Scientist: The target is a cytochrome c domain-containing protein, and our 73-residue minibinder covers a patch made of a short helical stretch and neighbouring loops.

The target sequence is: MRQIVLLSALLAGMCSGAFAQSDAKTDLYTVKDGYKVDANTMKGFRTWRAAACDRCHGANQEGMVGPSLVASLKVLTKEEFIKTVRDGRLEKGMQSFGTSQQVMDNIDHLYAYLKGRSDGAITRSKVEEIPQ

The starting binder is: QRDYTPEEKAAARELLRLLERYGSLEAAWREFAELAERNGSPALYFVLAVFYYLKQRYPLERVKRFFREMIAQ

Predicted structure:
Amino acid sequence: MRQIVLLSALLAGMCSGAFAQSDAKTDLYTVKDGYKVDANTMKGFRTWRAAACDRCHGANQEGMVGPSLVASLKVLTKEEFIKTVRDGRLEKGMQSFGTSQQVMDNIDHLYAYLKGRSDGAITRSKVEEIPQ
Amino acid sequence: QRDYTPEEKAAARELLRLLERYGSLEAAWREFAELAERNGSPALYFVLAVFYYLKQRYPLERVKRFFREMIAQ
């Protein structure tokens, strides 16, 4: 069938390429294998779960009743993200987290996790901590 | 396909009462937003977010039907 011929041609062309694991290190996060993260970014994931952000933004940050965070964080600055989470946007249905000590104490880590997702460096919504 | 908690269903019942009482998305919005802010309940805020999403897209009777279905699960 036609797919077998196409696969043979593509495979021949791809044999000269290199396969690399998707690792990333920035001032914000360290990622290994796309889903293993540094301890602070792991605190961000735990904060995401504990604050139930997925309830409105989707389990993969793709959007539901709330907007996609993967898309939004391509354009929001860290300061804009923090202001939005702290103050909320009640007129658009988003509560303030400014009185949540858990969220506010970990807001930098929450940003790191979500920014890593938006950047594509973290390839899965569920992450693990990089082993010691 | 999420399961709604008993608290979220209770919040949806309160919202449905306001929608039926006022017959207006805007009036129910003002009253329910005040209720959520006064109580600070996660369930009230979740239902408020769902209500915002729906009221931007659907007329009153479709919004009421959604919350009846949420309550019934």

What holds them together?

Colleague: These structures and binding effects are all computed, not measured, so they may be mistaken. The binder's Asp3 and Glu8 engage target Arg55. Its second helix lies against target Leu90 and Glu91, while its third reaches Arg55, Cys56, Val65, Leu90, Glu91, Lys92 and Gln95. Each mutant is compared with the reference, the best design so far.

Scientist: What does W29S/Y52H do?

Colleague: It is expected to hurt. Binder Trp29 rests against target Glu91, where serine makes no lasting contact. His52 keeps the tyrosine's contact with target Lys92 and hydrogen-bonds to the Glu91 backbone. Binder Ala33 also gains target Leu90, and Leu48 and Ala49 gain Gly93, but these apparently cannot make up for the lost aromatic surface.

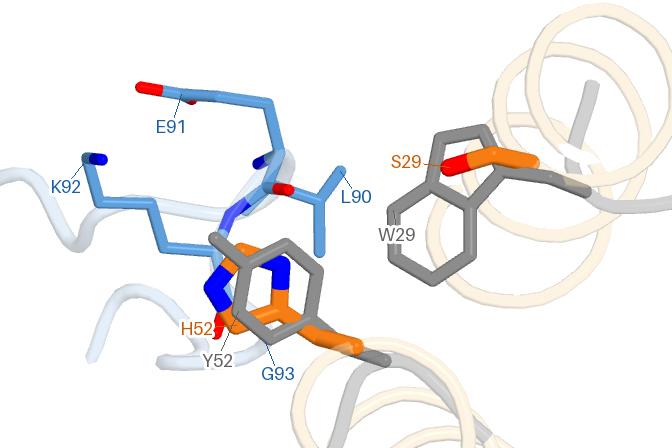
W29S/Y52H near target Leu90, Glu91, Lys92 and Gly93, with old side chains gray, new ones orange and target residues blue. These views use one predicted model apiece and draw its polar contacts as dashes; the text counts only contacts that most of the models share.

Scientist: And Y45F/A49D?

Colleague: That is predicted to be severely damaging, with no reliable binding arrangement. In the reference, binder Tyr45 meets target Leu90 and Gln95, and Ala49 grazes Cys56, Val65 and Gly93. Burying a charge in that tight space could be costly, though the mutations aren't separated here.

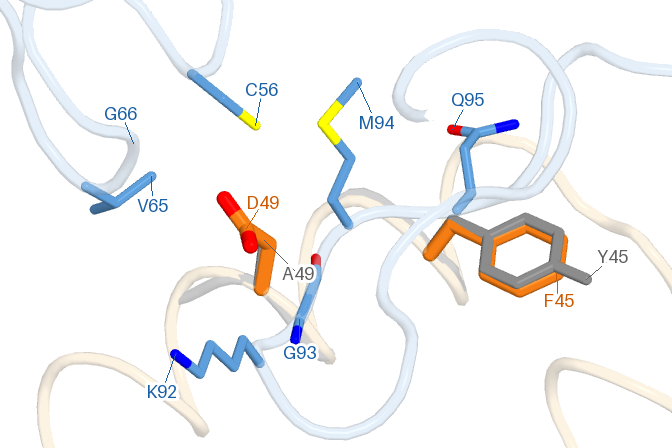
Y45F/A49D laid onto the reference pose, with target Cys56, Val65, Gly93 and Gln95.

Scientist: What about E8F/A49F?

Colleague: It is expected to hurt badly, and its position on the target becomes uncertain. Phenylalanine cannot replace the salt bridge from binder Glu8 to target Arg55, and a ring may not fit where Ala49 sits. Either could be responsible.

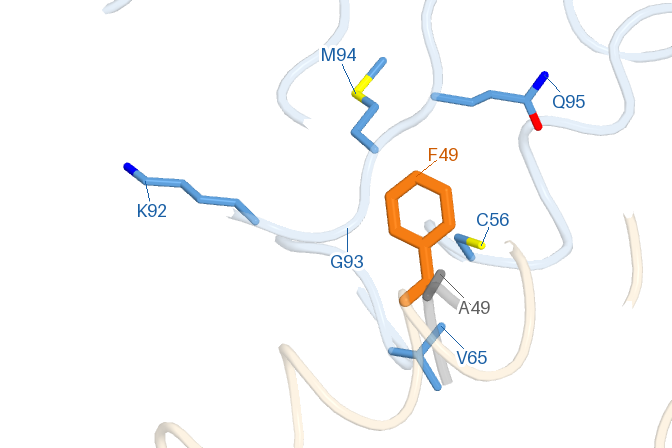
A49F near target Cys56, Val65 and Gly93.

Scientist: How does V50T fare?

Colleague: It is expected to help, and becomes the reference. Binder Val50 only brushes target Val65, whereas threonine settles against it, although binder Tyr45 loses target Leu90. Threonine has valine's branched shape plus a hydroxyl, which may suit a partly exposed position.

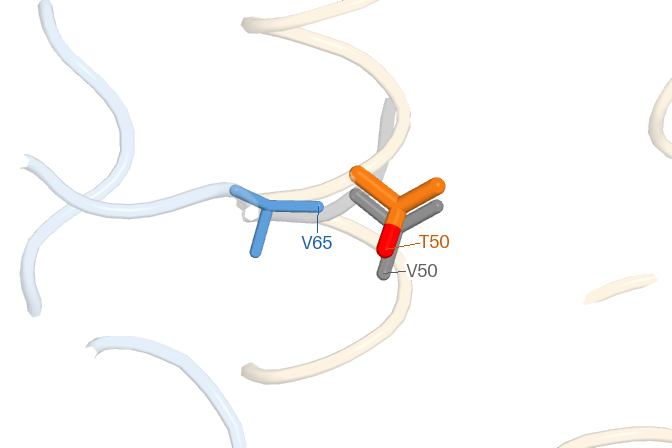
V50T beside target Val65.

Scientist: What happens with S41T/P42Q?

Colleague: The pair is predicted to be advantageous, so both carry forward. Binder position 41, in a loop, has no stable target contact either way. Nor does Pro42, early in the third helix, but glutamine lightly touches target Ala50, Ala51 and Ala52. Its reach may matter, though such faint contacts explain little.

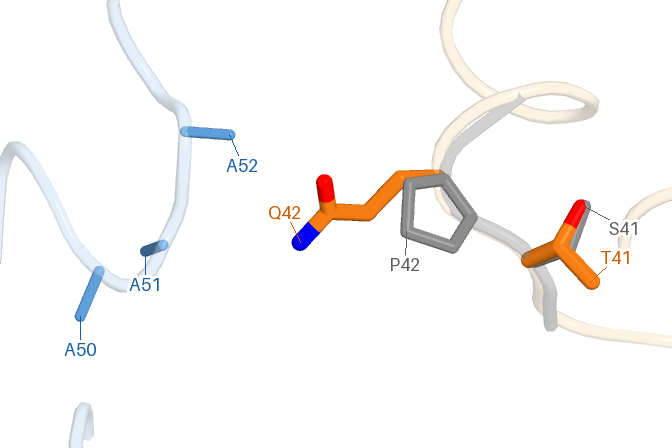
S41T/P42Q with target Ala50, Ala51 and Ala52.

Scientist: And Y4F/F46R?

Colleague: This mutant is predicted to be highly damaging, and no dependable complex emerges. Binder Tyr4 skims target Arg55, and Phe46 lies against it. Swapping that ring for a positive charge beside another arginine plausibly causes repulsion, but the lost Tyr4 hydroxyl may contribute.

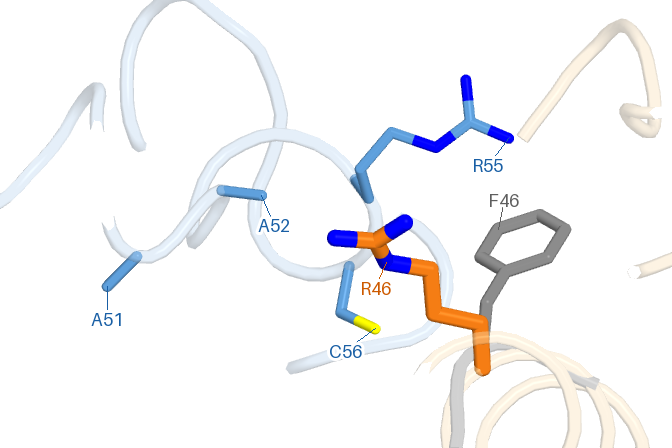
F46R near target Ala51, Ala52, Arg55 and Cys56.

Scientist: What about E37Q alone?

Colleague: It is expected to hurt. Both glutamate and glutamine at this position in the binder's second helix touch target Leu90, so the contacts don't explain it. The main chemical difference is the lost negative charge.

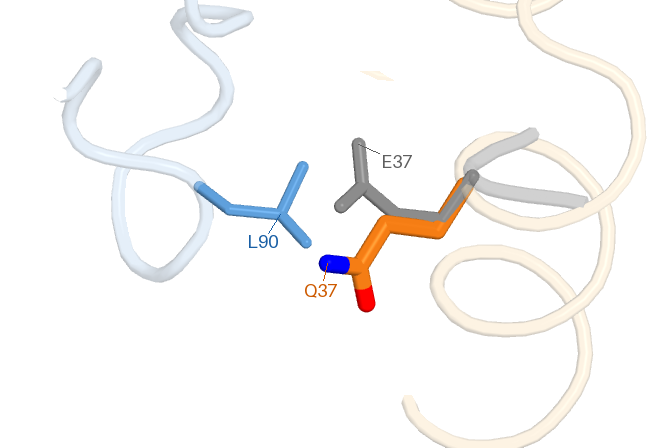
E37Q beside target Leu90.

Scientist: How about T50W/Y52W?

Colleague: That is expected to hurt a great deal, leaving no trustworthy placement. Binder Thr50 fits against target Val65, and Tyr52 against Glu91 and Lys92. The larger tryptophans may be too much for one or both sites.

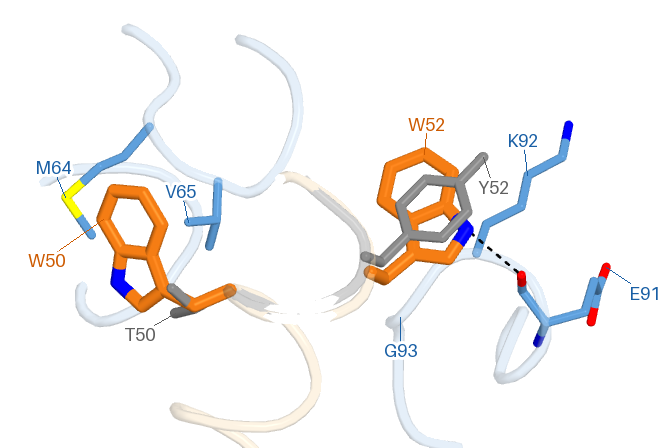
T50W/Y52W with target Met64, Val65, Glu91 and Lys92.

Scientist: And F46Y/Y52D?

Colleague: The prediction is that it is very damaging. Binder Tyr46 still lies against target Arg55, but Asp52 keeps only Lys92 and loses Glu91. Binder Leu48 trades target Leu90 for Gly93, which Ala49 also contacts. A short acid in place of a ring next to Glu91 is a plausible cause, though Tyr46 isn't cleared.

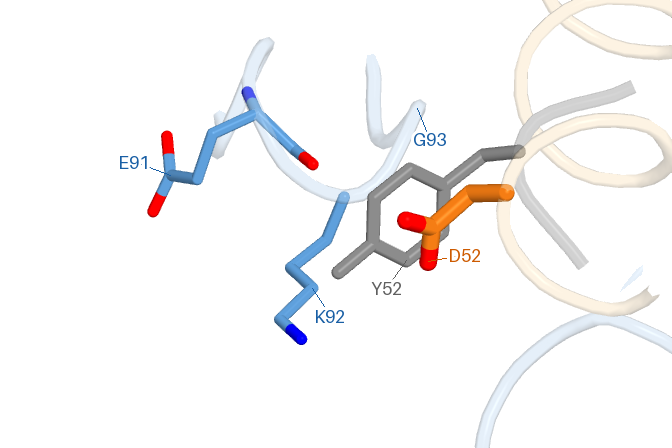
Y52D near target Glu91, Lys92 and Gly93.

Scientist: What does L48I do?

Colleague: It is predicted to be strongly damaging. Isoleucine at binder position 48 still touches target Leu90, and binder Tyr45 even regains that contact, so the contacts offer no explanation. Branching closer to the backbone may disturb the helix or its fit.

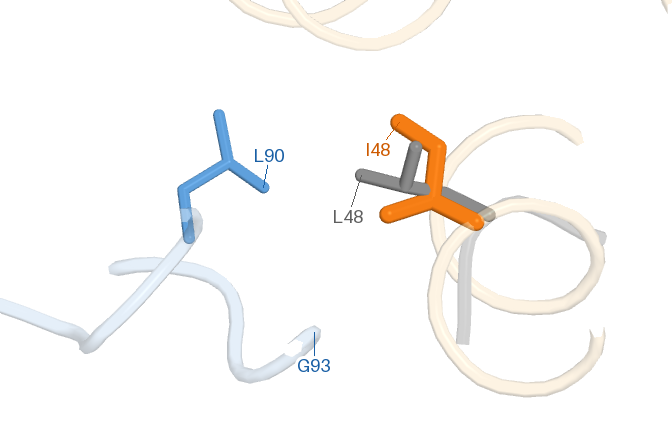
L48I near target Leu90 and Gly93.

Scientist: What about R2I/W29F?

Colleague: It is expected to help, and takes over as the reference. Binder Arg2 grazes target Arg55, while isoleucine instead meets the nonpolar Met64. Phe29 keeps the tryptophan's contact with target Glu91, and binder Ala33 and Leu48 gain Leu90 and Gly93, respectively. Removing a like charge near Arg55 and fitting a smaller ring could each contribute.

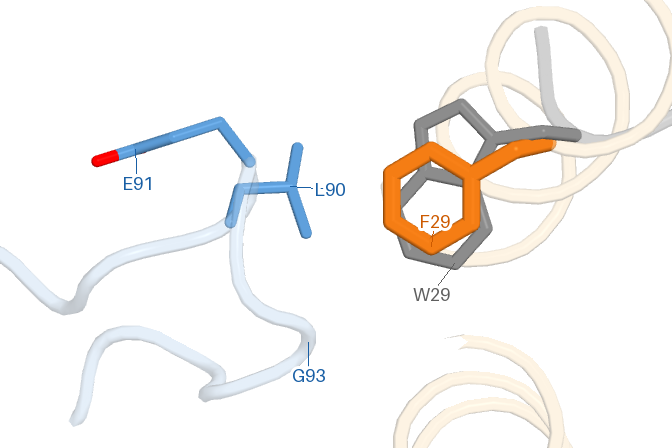
W29F near target Leu90, Glu91 and Gly93.

Scientist: And E37Q/Y45F?

Colleague: This is predicted to be tolerated, with about no change, so the reference stays. Binder Gln37 touches target Leu90 as glutamate does, and Phe45 keeps Gln95 while adding Leu90. That might offset the earlier cost of E37Q, although the background differs. It also points to A49D as the likelier problem in Y45F/A49D.

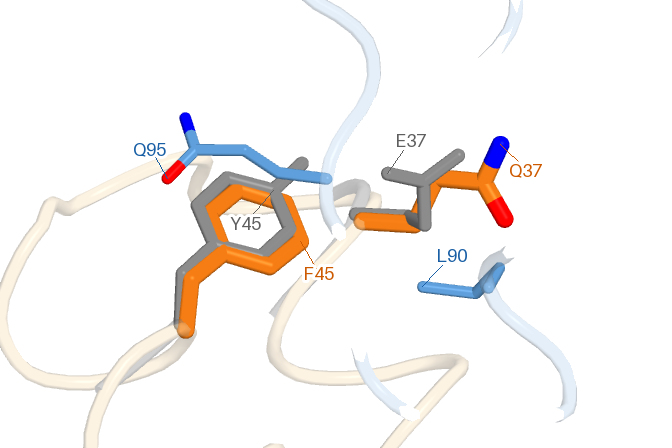
E37Q/Y45F with target Leu90 and Gln95.

Scientist: How does A49S/Y52D fare?

Colleague: It is expected to hurt considerably. Where binder Ala49 makes only light contacts, serine hydrogen-bonds to the backbone of target Gly93. Asp52 again keeps Lys92 but loses Glu91, and the new bond evidently does not rescue the pair.

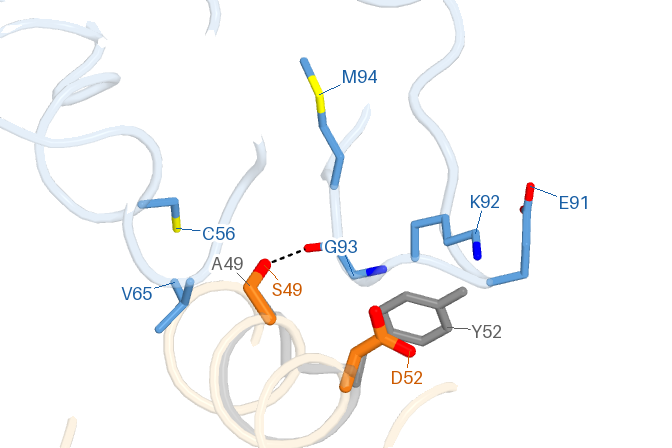
A49S/Y52D with target Cys56, Val65, Glu91, Lys92 and Gly93.

Scientist: And I2F/A49S?

Colleague: Here the prediction is also severely damaging. Binder Phe2 keeps isoleucine's contact with target Met64 and adds Arg55, while Ser49 again bonds to the Gly93 backbone, so contacts alone don't account for it. Ser49 is common to both mutants, which suggests that burying its hydroxyl costs more than the bond returns, but it never appears alone.

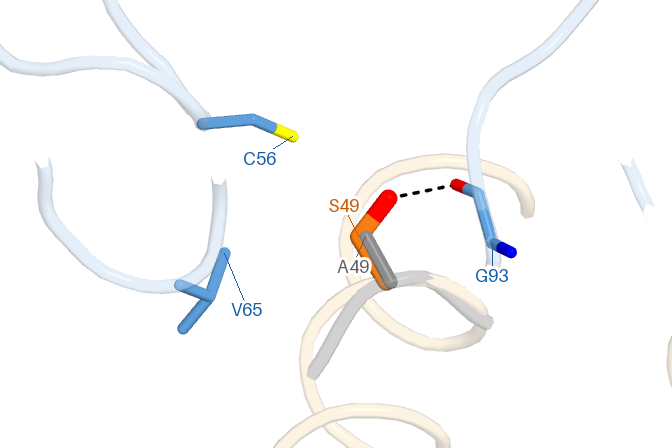
A49S near target Cys56, Val65 and Gly93.

Scientist: What about E8D/Y52F?

Colleague: It is expected to hurt. Binder Asp8 keeps the salt bridge to target Arg55, and Phe52 keeps Glu91 and Lys92, but the backbone hydrogen bond from binder Asp3 to Arg55 disappears. The shorter acid may shift that arginine, or the tyrosine hydroxyl may matter.

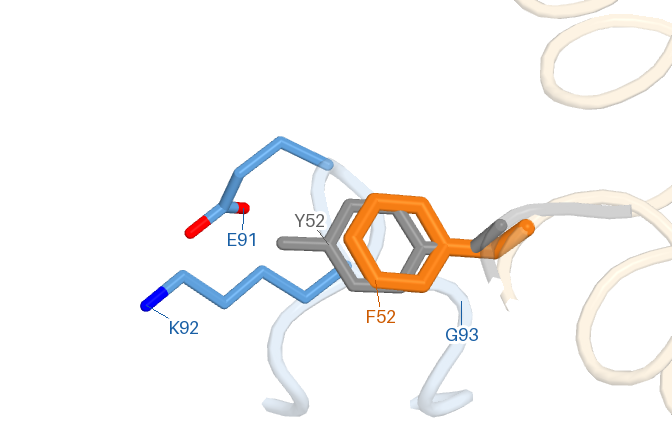
Y52F near target Glu91, Lys92 and Gly93.

Scientist: What happens with L48G/A49Y?

Colleague: It is predicted to be heavily damaging. Binder Gly48 gives up leucine's contacts with target Leu90 and Gly93, and glycine tends to weaken helices. Tyr49 reaches far beyond alanine, touching target Cys56, Val65, Gly66, Pro67, Lys92, Gly93 and Met94, but that may reflect crowding more than a good fit.

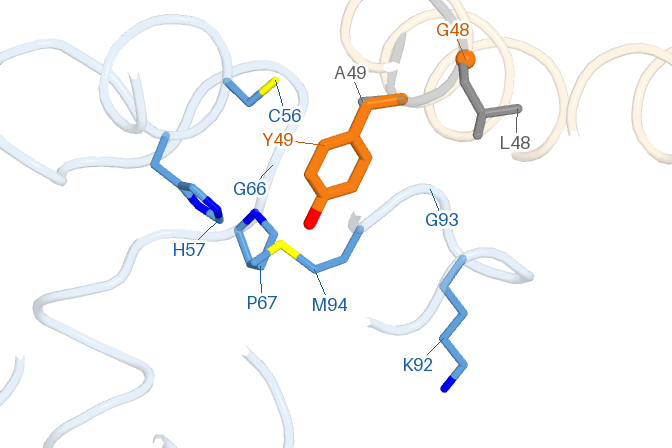
L48G/A49Y with target Cys56, Pro67, Lys92, Gly93 and Met94.

Scientist: And D3W/L25A?

Colleague: This mutant is predicted to be advantageous and becomes the reference. Binder Trp3 keeps the hydrogen bond to target Arg55, which uses the binder's backbone and so needs no aspartate. Position 25, in the second helix, has no persistent target contact before or after, and binder Ile2 loses target Met64. The contacts leave the gain unexplained.

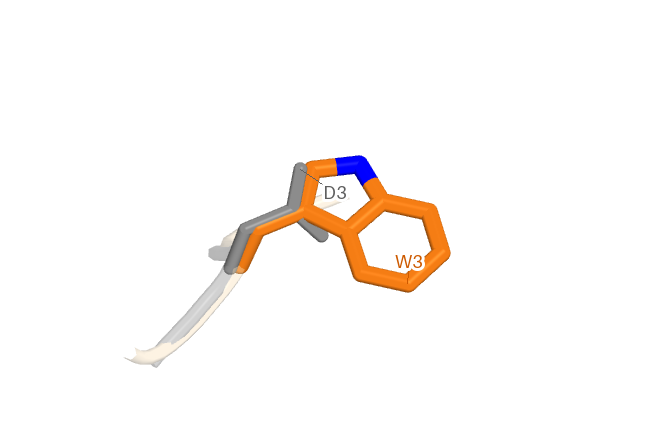
D3W, with no target residue close enough to be drawn.

Scientist: Which design is best overall?

Colleague: That last one, carrying R2I/D3W/L25A/W29F/S41T/P42Q/V50T. It is predicted to bind far better than the start, with a confidently modelled interface.

Its sequence is: QIWYTPEEKAAARELLRLLERYGSAEAAFREFAELAERNGTQALYFVLATFYYLKQRYPLERVKRFFREMIAQ

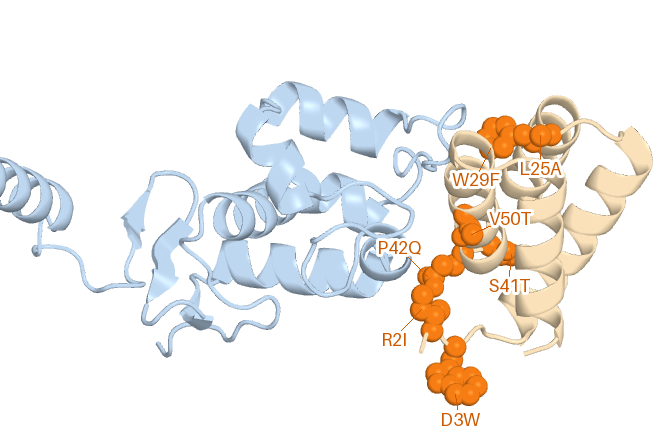
The final complex, with the target pale blue, the binder pale orange and side chains that differ from the start as orange spheres.

Scientist: So what does this target want from a binder?

Colleague: The predictions favor surrounding target Arg55 with binder Glu8 for a salt bridge, the backbone of position 3 for a hydrogen bond, and Phe46 for a flat nonpolar face. Along the target loop from Leu90 to Gln95, they favor phenylalanine at binder position 29, Ala33, Glu37, an aromatic ring at 45, leucine specifically at 48 and tyrosine at 52. Binder Thr50 and Tyr53 cover target Val65, and Gln42 reaches target Ala52.

They also favor keeping binder Ala49, since every mutant with something larger or more polar there fares far worse, though always alongside another mutation. With the same caveat, avoid a positive charge at 46, tryptophan at 50 and 52, an acid at 52, and stripping the side chains at 29 or 48. On this surface, an extra contact or hydrogen bond does not by itself mean better predicted binding.